How does a small protein grip a surface where greasy side chains lie among charged ones? That is the problem at this largely helical site on 4-hydroxy-3-methylbut-2-enyl diphosphate reductase from Spirochaetales. Methionine, proline and alanine offer surface to bury, while nearby arginines, lysines and acidic residues need water or polar partners.

Here is the target: MEVRRAKVLGFCMGVRRAVDMAAEAVALPGAKAPSADTGSRVYTLGPLIHNPQALESLKGLGVEILKEDNLPSCLDNSTVIIRAHGVAPQIEADLVRRGAHVVDATCPRVKASQMKAKALASQGYRIFLAGEKNHAEIIGMQGYVASELCAVVGDQDEAERAAKELCEKNKNIKTALIGQTTITPEEYLAIGEGIKKIFPDLEIINSICGATRDRQEALRDLCTKVDGMIIAGGKRSANTRRLLDIARAEFARLDGSGVARKAWLVETPDEIPSEAFAYSVIGLAAGASTPDSIIDAMEAALRIQPPFLP

We start from this 64-residue minibinder: MTKEEKALVKEVREQKNKLKEMEKNKDPDAERAFFYLRGTYPYIYKLKPEDSEAYQKIFKILVQ

In silico complex, binder last:
Amino acid sequence: MEVRRAKVLGFCMGVRRAVDMAAEAVALPGAKAPSADTGSRVYTLGPLIHNPQALESLKGLGVEILKEDNLPSCLDNSTVIIRAHGVAPQIEADLVRRGAHVVDATCPRVKASQMKAKALASQGYRIFLAGEKNHAEIIGMQGYVASELCAVVGDQDEAERAAKELCEKNKNIKTALIGQTTITPEEYLAIGEGIKKIFPDLEIINSICGATRDRQEALRDLCTKVDGMIIAGGKRSANTRRLLDIARAEFARLDGSGVARKAWLVETPDEIPSEAFAYSVIGLAAGASTPDSIIDAMEAALRIQPPFLP
Amino acid sequence: MTKEEKALVKEVREQKNKLKEMEKNKDPDAERAFFYLRGTYPYIYKLKPEDSEAYQKIFKILVQ
């Protein structure tokens, strides 16, 4: 069996930066395990990333997770790390009021969009945020713009309705569109086209994370070169599940009416289906939240044949 | 602005200009340069007051 990795897979630089910042914080002098009654504690505000193995590793180093809806009244002598998806500035201010030392591990791409939204709003723009209304990235972004200057839209139809409603109130306003970093180019284009029907001078910001696009493109390319695909990552990771969907869709497109090649989402090497070992060339891909150690373990397991194969 | 703040603004501008050139040339290291430039971002939050001349200059450079 030959194993081929996608050209781009696994931890993006933003996720790696966030994990490294958490590990560094717990290694500083004065930091203590959560079980200690005194000294400094290290927390993340919610899960730092969406990978159970990575979260367990951080827990083993002494990093605890705070629930955003149940914060301690006092965070003196505590370090709180803001997750990669970011938070609203009001949440950061609340942590500081509680006494925390805040470390901002917001992905630089997310932070750039937050700053751009703030700057455009200060220049008189009305901001459309394209993405999932309940996603932490969108909620955090909304905090950088006054609520009356911002509208969240999830698809083209919603975008058209929001734009029409805005136009009825003020047809001469400058408008901008900023997307969630994980929105697909196709979804973002459709939203932009919907708004442009009403506001032809709409400023569309290039906010889509290159890490997501590059991994999806590398996956599609790999599908043309392999007999089957293993997607390594957490089953609850949206970006990992999206890669599985893309691989299956690409195989269906490539194979047409024939029997389509298979793709599987696998969290650990033990979950590799026995069927995968029958392929001559197996592809290996991984989402932006999958650690190198999992990818390496997956590849190693795929290269090892059972000693008792008939 | 202090000498230290002036030096920081100059460094951020130089790195932003370098990044713009790398992006124009489709340099494969442009994403790493973006992350390096934004590595100064946590430092920006320590400039006070938030409306300080240094903060405003750096913010303006970064959002261009």
């Amino acid at each position: 069996m030959e194993v081929r990795r996608a050209k781009v897979l696994g931890f993006c630089m933003g996720v790696r930066r966030a994990v490294d910042m958490a590990a560094e914080a717990v290694a500083l002098p004065g930091a203590k395990a959560p079980s200690a009654d005194t000294g400094s504690r290290v927390y993340t505000l919610g899960p730092l990333i969406h990978n159970p193995q990575a979260l367990e590793s951080l827990k083993g180093l002494g990093v605890e997770i705070l629930k955003e809806d149940n914060l301690p009244s006092c965070l003196d002598n505590s370090t709180v790390i803001i997750r990669a998806h970011g938070v609203a500035p009001q949440i950061e201010a609340d942590l500081v009021r509680r006494g925390a030392h805040v470390v901002d591990a917001t992905c630089p791409r997310v932070k750039a969009s937050q700053m751009k939204a703030k700057a455009l709003a200060s220049q008189g723009y009305r901001i459309f945020l394209a993405g999932e209304k309940n996603h932490a990235e969108i909620i955090g972004m909304q905090g950088y713009v006054a609520s009356e200057l911002c509208a969240v839209v999830g698809d083209q139809d919603e975008a058209e309705r929001a734009a029409k409603e805005l136009c009825e109130k003020n047809k001469n306003i400058k408008t901008a569109l900023i997307g969630q970093t994980t929105i697909t180019p196709e979804e973002y284009l459709a939203i932009g086209e919907g708004i442009k029907k009403i506001f032809p001078d709409l400023e569309i910001i290039n906010s889509i994370c290159g890490a997501t696009r590059d991994r999806q493109e590398a996956l599609r390319d790999l599908c043309t070169k392999v007999d089957g695909m293993i997607i390594a990552g957490g089953k609850r990771s949206a970006n990992t599940r999206r890669l599985l969907d893309i691989a299956r869709a690409e195989f269906a497109r490539l194979d047409g009416s024939g029997v389509a090649r298979k793709a599987w989402l696998v969290e650990t090497p033990d979950e590799i289906p026995s069927e995968a070992f029958a392929y001559s060339v197996i592809g290996l891909a991984a989402g932006a939240s999958t650690p190198d150690s999992i990818i390496d373990a997956m590849e190693a397991a795929l290269r090892i044949q059972p000693p008792f194969l008939p | 602005m202090t000498k230290e703040e002036k030096a920081l603004v100059k460094e951020v501008r130089e790195q932003k200009n370098k990044l713009k050139e790398m992006e124009k040339n489709k340099d494969p290291d442009a994403e790493r340069a973006f992350f390096y430039l934004r590595g100064t971002y946590p430092y920006i939050y320590k400039l006070k007051p938030e409306d300080s001349e240094a903060y405003q200059k750096i913010f303006k450079i970064l959002v261009q």

The complexes we will look at are modeled, and every binding outcome is a prediction drawn from them rather than a measurement.

## Mutant 1: R38Y

R38Y, in the binder's second helix, is predicted to strengthen binding greatly. The starting design cannot be placed reliably on the target, whereas Tyr38 now rests against the target's Pro108 and Ala112. An uncharged ring probably suits this nonpolar patch better than a charged arginine. This mutant becomes our working design.

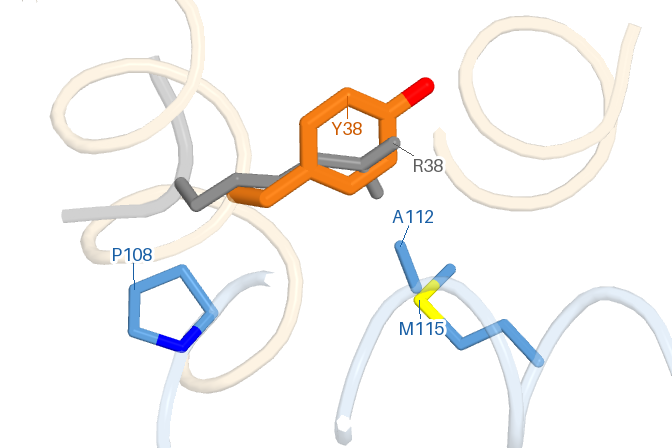
R38Y, with the old side chain in gray, the new one in orange and the target's Pro108, Ala112 and Met115 in blue. Throughout, dashed lines are the polar contacts of just the one model drawn; some don't hold up in repeat predictions, and the text doesn't count them.

## Mutant 2: Y43W+F59Y

With Y43W+F59Y, predicted binding is reduced. In helix 2, Tyr43 lies against the target's Arg17, Asp104 and Lys111 and hydrogen-bonds to the Thr106 backbone; tryptophan finds no lasting contact. In helix 3, Phe59 meets the target's Met115, Lys118 and Ala119, while tyrosine only grazes the first two. The binder's Pro42 also loses its packing. Extra bulk may be responsible, but we cannot separate the mutations, and we keep neither.

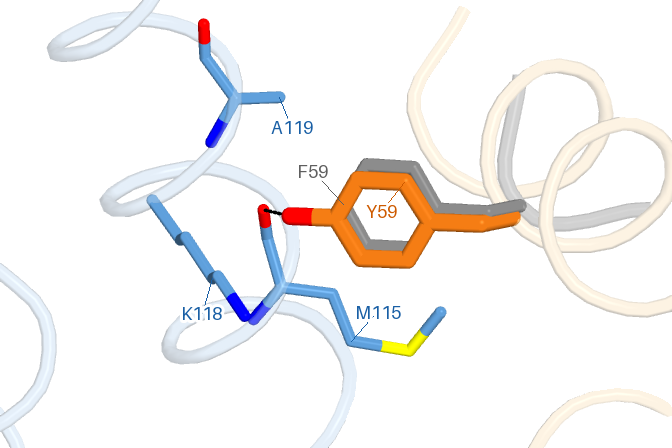
F59Y beside the target's Met115, Lys118 and Ala119.

## Mutant 3: F34E

F34E sharply reduces predicted binding. Phe34, in helix 2, covers the target's Pro108, Arg109 and Ala112. Glutamate instead makes a salt bridge to Arg109 and a hydrogen bond to the target's Gly210 backbone. Meanwhile, the binder's Glu31 loses its own bridge to Arg109 and its contact with the target's Met13, and neighboring Phe35 leaves the target's Cys107. The new polar bonds apparently cannot repay those losses.

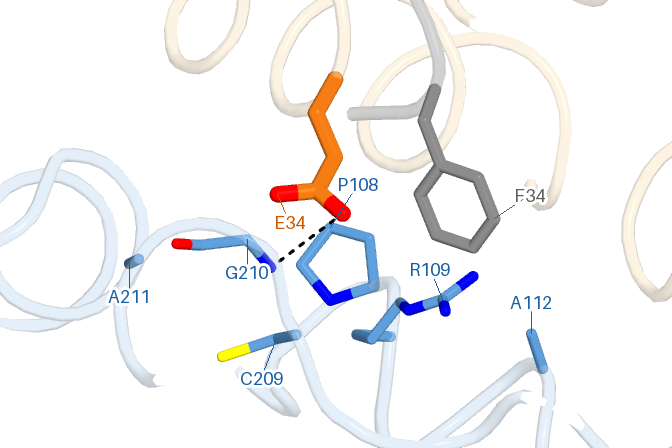
F34E among target residues including Pro108, Arg109, Ala112 and Gly210.

## Mutant 4: Y43E

Predicted binding is essentially unchanged by Y43E. The tyrosine's packing and hydrogen bond disappear, and glutamate sits near the target's Asp104, another negative charge. The binder's Arg32 gains contact with the target's Met13, which may compensate. So the ring at 43 seems dispensable, although Tyr43 stays in the working design.

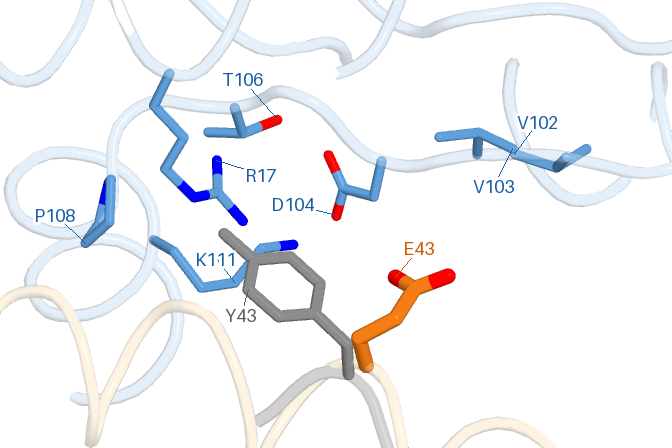
Y43E with the target's Arg17, Asp104, Thr106 and Lys111.

## Mutant 5: Y43L+L62N

Together, Y43L+L62N are predicted to weaken binding severely. Leu43 has no stable contact to replace those of tyrosine. In helix 3, Asn62 still touches the target's Met115, as leucine does, but a polar amide is plausibly a poorer partner for methionine. Since glutamate is tolerated at 43, we might suspect position 62, though neither mutation is tested alone.

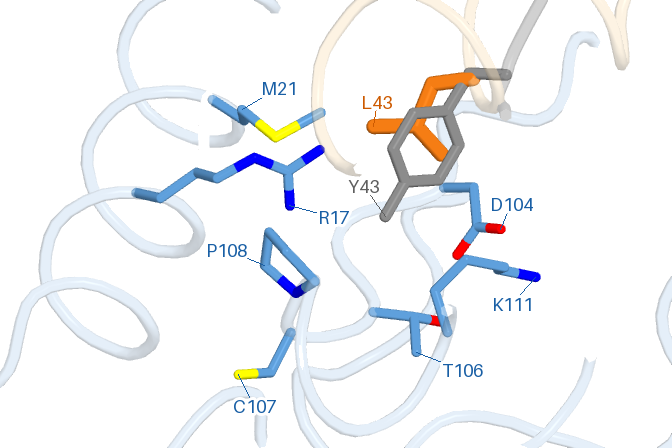
Y43L near the target's Arg17, Asp104, Thr106 and Lys111.

## Mutant 6: F35N+V63A

F35N+V63A lowers predicted binding. Phe35, in helix 2, spreads across the target's Met13, Gly14, Cys107, Pro108 and Arg109; asparagine merely brushes Met13 and Pro108. In helix 3, Ala63 retains valine's contact with the target's Met115 and its backbone hydrogen bond to Lys116, but no longer reaches Ala119. The binder's Glu31 also slips off Met13. Both mutations remove nonpolar surface, and either could carry the cost.

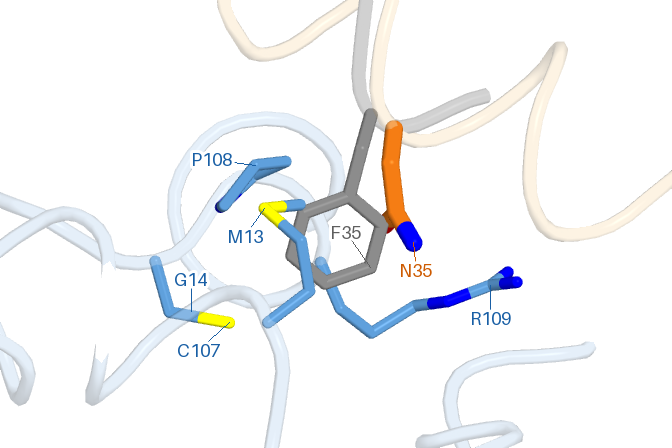
F35N with the target's Met13, Gly14, Cys107, Pro108 and Arg109.

## Mutant 7: R32E+F34R

For R32E+F34R, predicted binding falls steeply. Arg32 only skims the target's Met13, so glutamate gives up little direct contact there. Arg34, however, trades the phenylalanine's packing for a positive charge beside the target's Arg109. The binder's Glu31 and Phe35 again lose contact with Met13 and Cys107, respectively. The resemblance to F34E points toward the missing ring, although R32E may contribute.

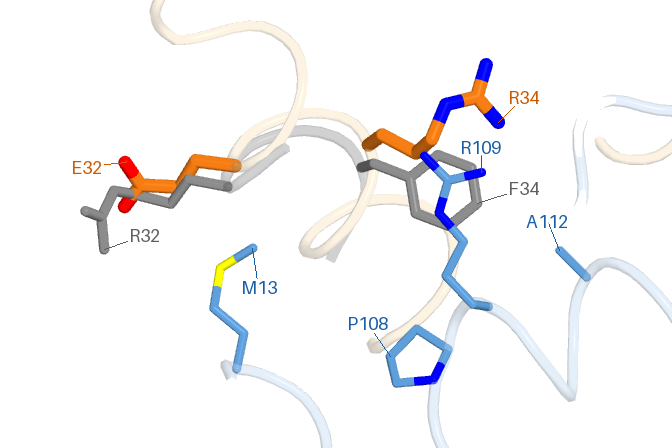
R32E+F34R beside the target's Met13, Pro108, Arg109 and Ala112.

## Mutant 8: E23D+V63M

E23D+V63M is predicted to weaken binding greatly. In helix 1, shortening Glu23 removes only a glancing contact with the target's Arg109. Met63 keeps the valine's interactions and adds packing against the target's Lys116. These contacts do not explain so large a loss.

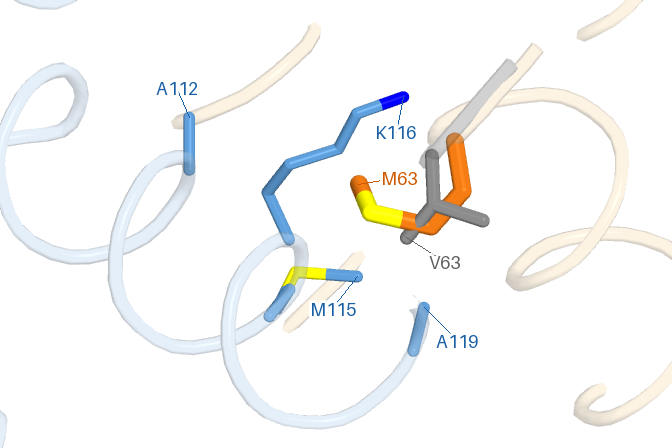
V63M with the target's Ala112, Met115, Lys116 and Ala119.

## Mutant 9: Y38M

Y38M leaves predicted binding about where it is. Methionine covers the target's Pro108 and Ala112 just as tyrosine does, suggesting that this patch needs nonpolar surface, aromatic or otherwise. We continue with Tyr38.

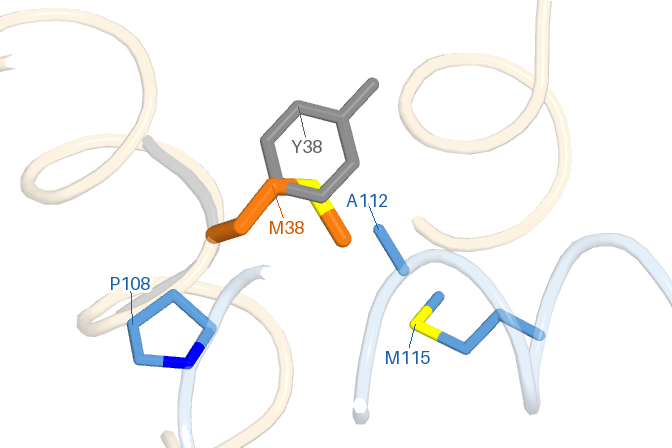
Y38M next to the target's Pro108, Ala112 and Met115.

## Mutant 10: F35H

With F35H, predicted binding hardly moves. Histidine holds on to the target's Met13 and Pro108 but gives up Gly14, Cys107 and Arg109, and the binder's Phe34 comes off Pro108. A flat ring against Met13 and Pro108 may be enough here, something asparagine cannot supply. The working design keeps Phe35.

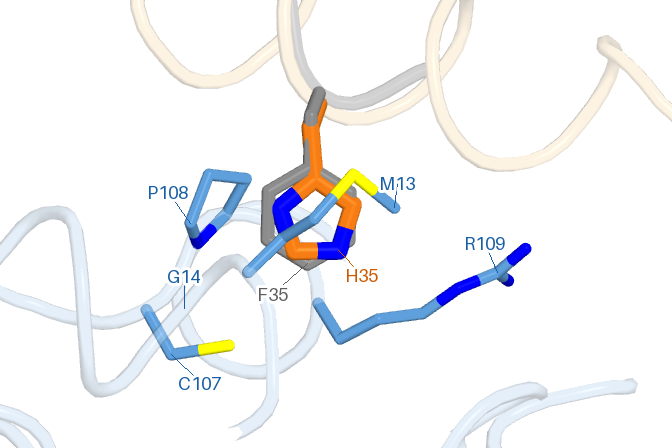
F35H among the target's Met13, Gly14, Cys107, Pro108 and Arg109.

## Mutant 11: Y43Q+Y45L

With Y43Q+Y45L, predicted binding is improved. Gln43 exchanges tyrosine's broader contacts for packing and a hydrogen bond with the target's Asp104. Unlike negatively charged glutamate, its neutral amide can donate a hydrogen bond to that carboxylate. Further along helix 2, Tyr45 lightly touches the target's Lys111 and Tyr144, whereas Leu45 grazes Met115. The binder's Phe34 loses its contact with Pro108. The new hydrogen bond is an attractive explanation, but either mutation could be helping. Both enter the working design.

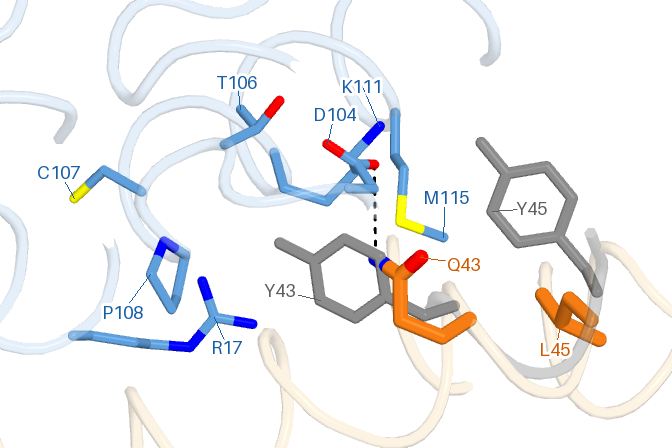
Y43Q+Y45L with the target's Arg17, Asp104, Lys111 and Met115.

## Mutant 12: F59E

Against this new working design, F59E makes little difference to predicted binding. Phenylalanine's packing on the target's Met115, Lys118 and Ala119 dwindles to faint contact with the first two, and glutamate forms no salt bridge with the lysine. That packing seems to matter less than its extent suggests. Phe59 stays.

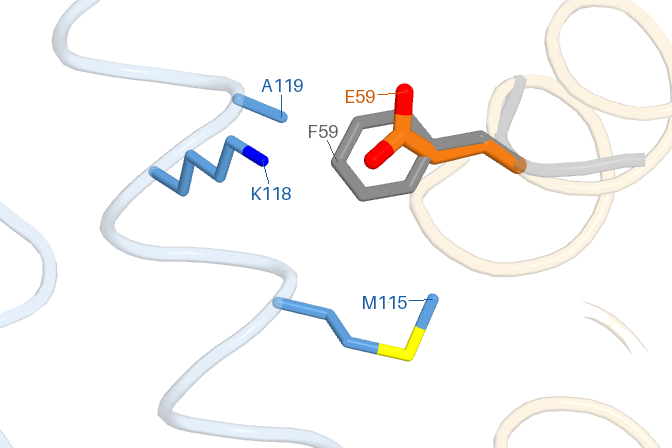
F59E near the target's Met115, Lys118 and Ala119.

## Mutant 13: F59V

Predicted binding is also roughly unchanged with F59V. The smaller valine scarcely reaches the target's Met115 and loses Lys118 and Ala119 altogether. We retain Phe59, but its tolerance hints that tryptophan at 43 may be the trouble in Y43W+F59Y, albeit in a different background.

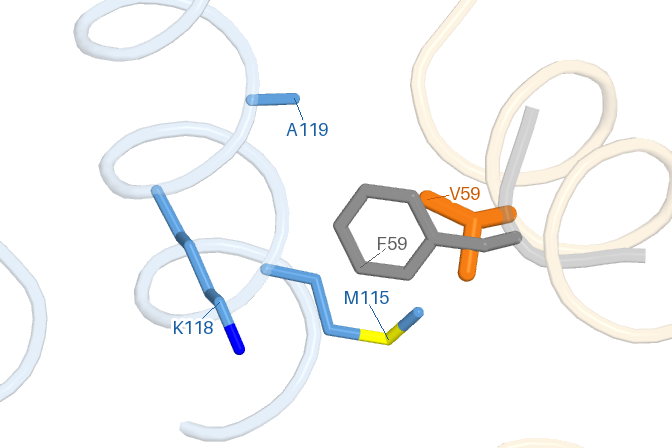
F59V alongside the target's Met115, Lys118 and Ala119.

## Mutant 14: L45D

L45D is predicted to weaken binding. A marginal contact with the target's Met115 gives way to an equally marginal one with His101. The binder's Phe35 gains packing on the target's Arg109, but Gln43 loses its hydrogen bond to Asp104. Aspartate is a poor helix former, so it may act indirectly by unsettling this stretch. We keep Leu45.

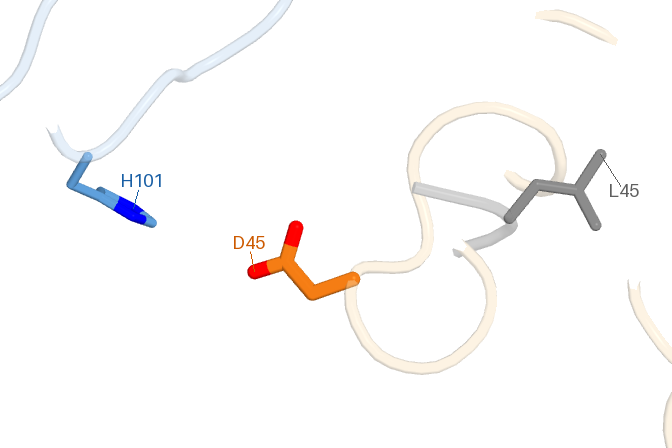
L45D near the target's His101, with the old binder laid onto the new pose.

## What the target wants

The best design overall is mutant 11, carrying R38Y+Y43Q+Y45L, with a confidently modeled interface and predicted binding far stronger than at the start.

Its sequence is: MTKEEKALVKEVREQKNKLKEMEKNKDPDAERAFFYLYGTYPQILKLKPEDSEAYQKIFKILVQ

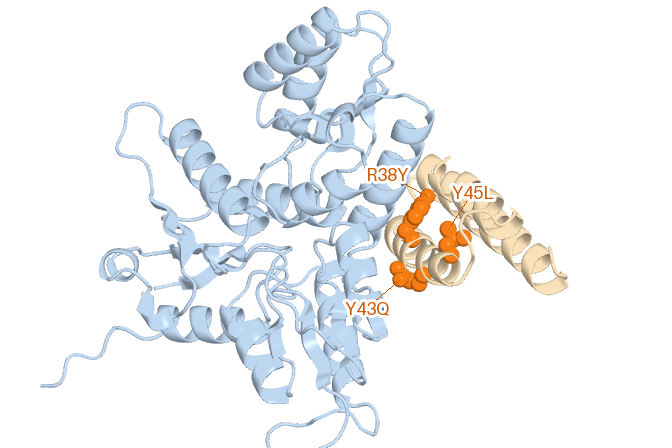
The final complex, with the target in pale blue, the binder in pale orange and the side chains changed by R38Y+Y43Q+Y45L as orange spheres.

The predictions favor a nonpolar face on binder helix 2, covering the target's Met13, Pro108 and Ala112: phenylalanine at 34, a ring such as phenylalanine or histidine at 35, and tyrosine or methionine at 38. They also favor Gln43, facing the target's Asp104, together with Leu45.

In helix 3, Leu62 and Val63 cover the target's Met115 and seem worth preserving, though that evidence comes from paired mutations. Position 59 is more forgiving. Around these contacts, the binder's Glu31, Lys46 and Glu50 form modeled salt bridges, none tested directly.

Above all, the predictions argue against a charge at 34, even one that gains a salt bridge, against arginine at 38, and against aspartate at 45.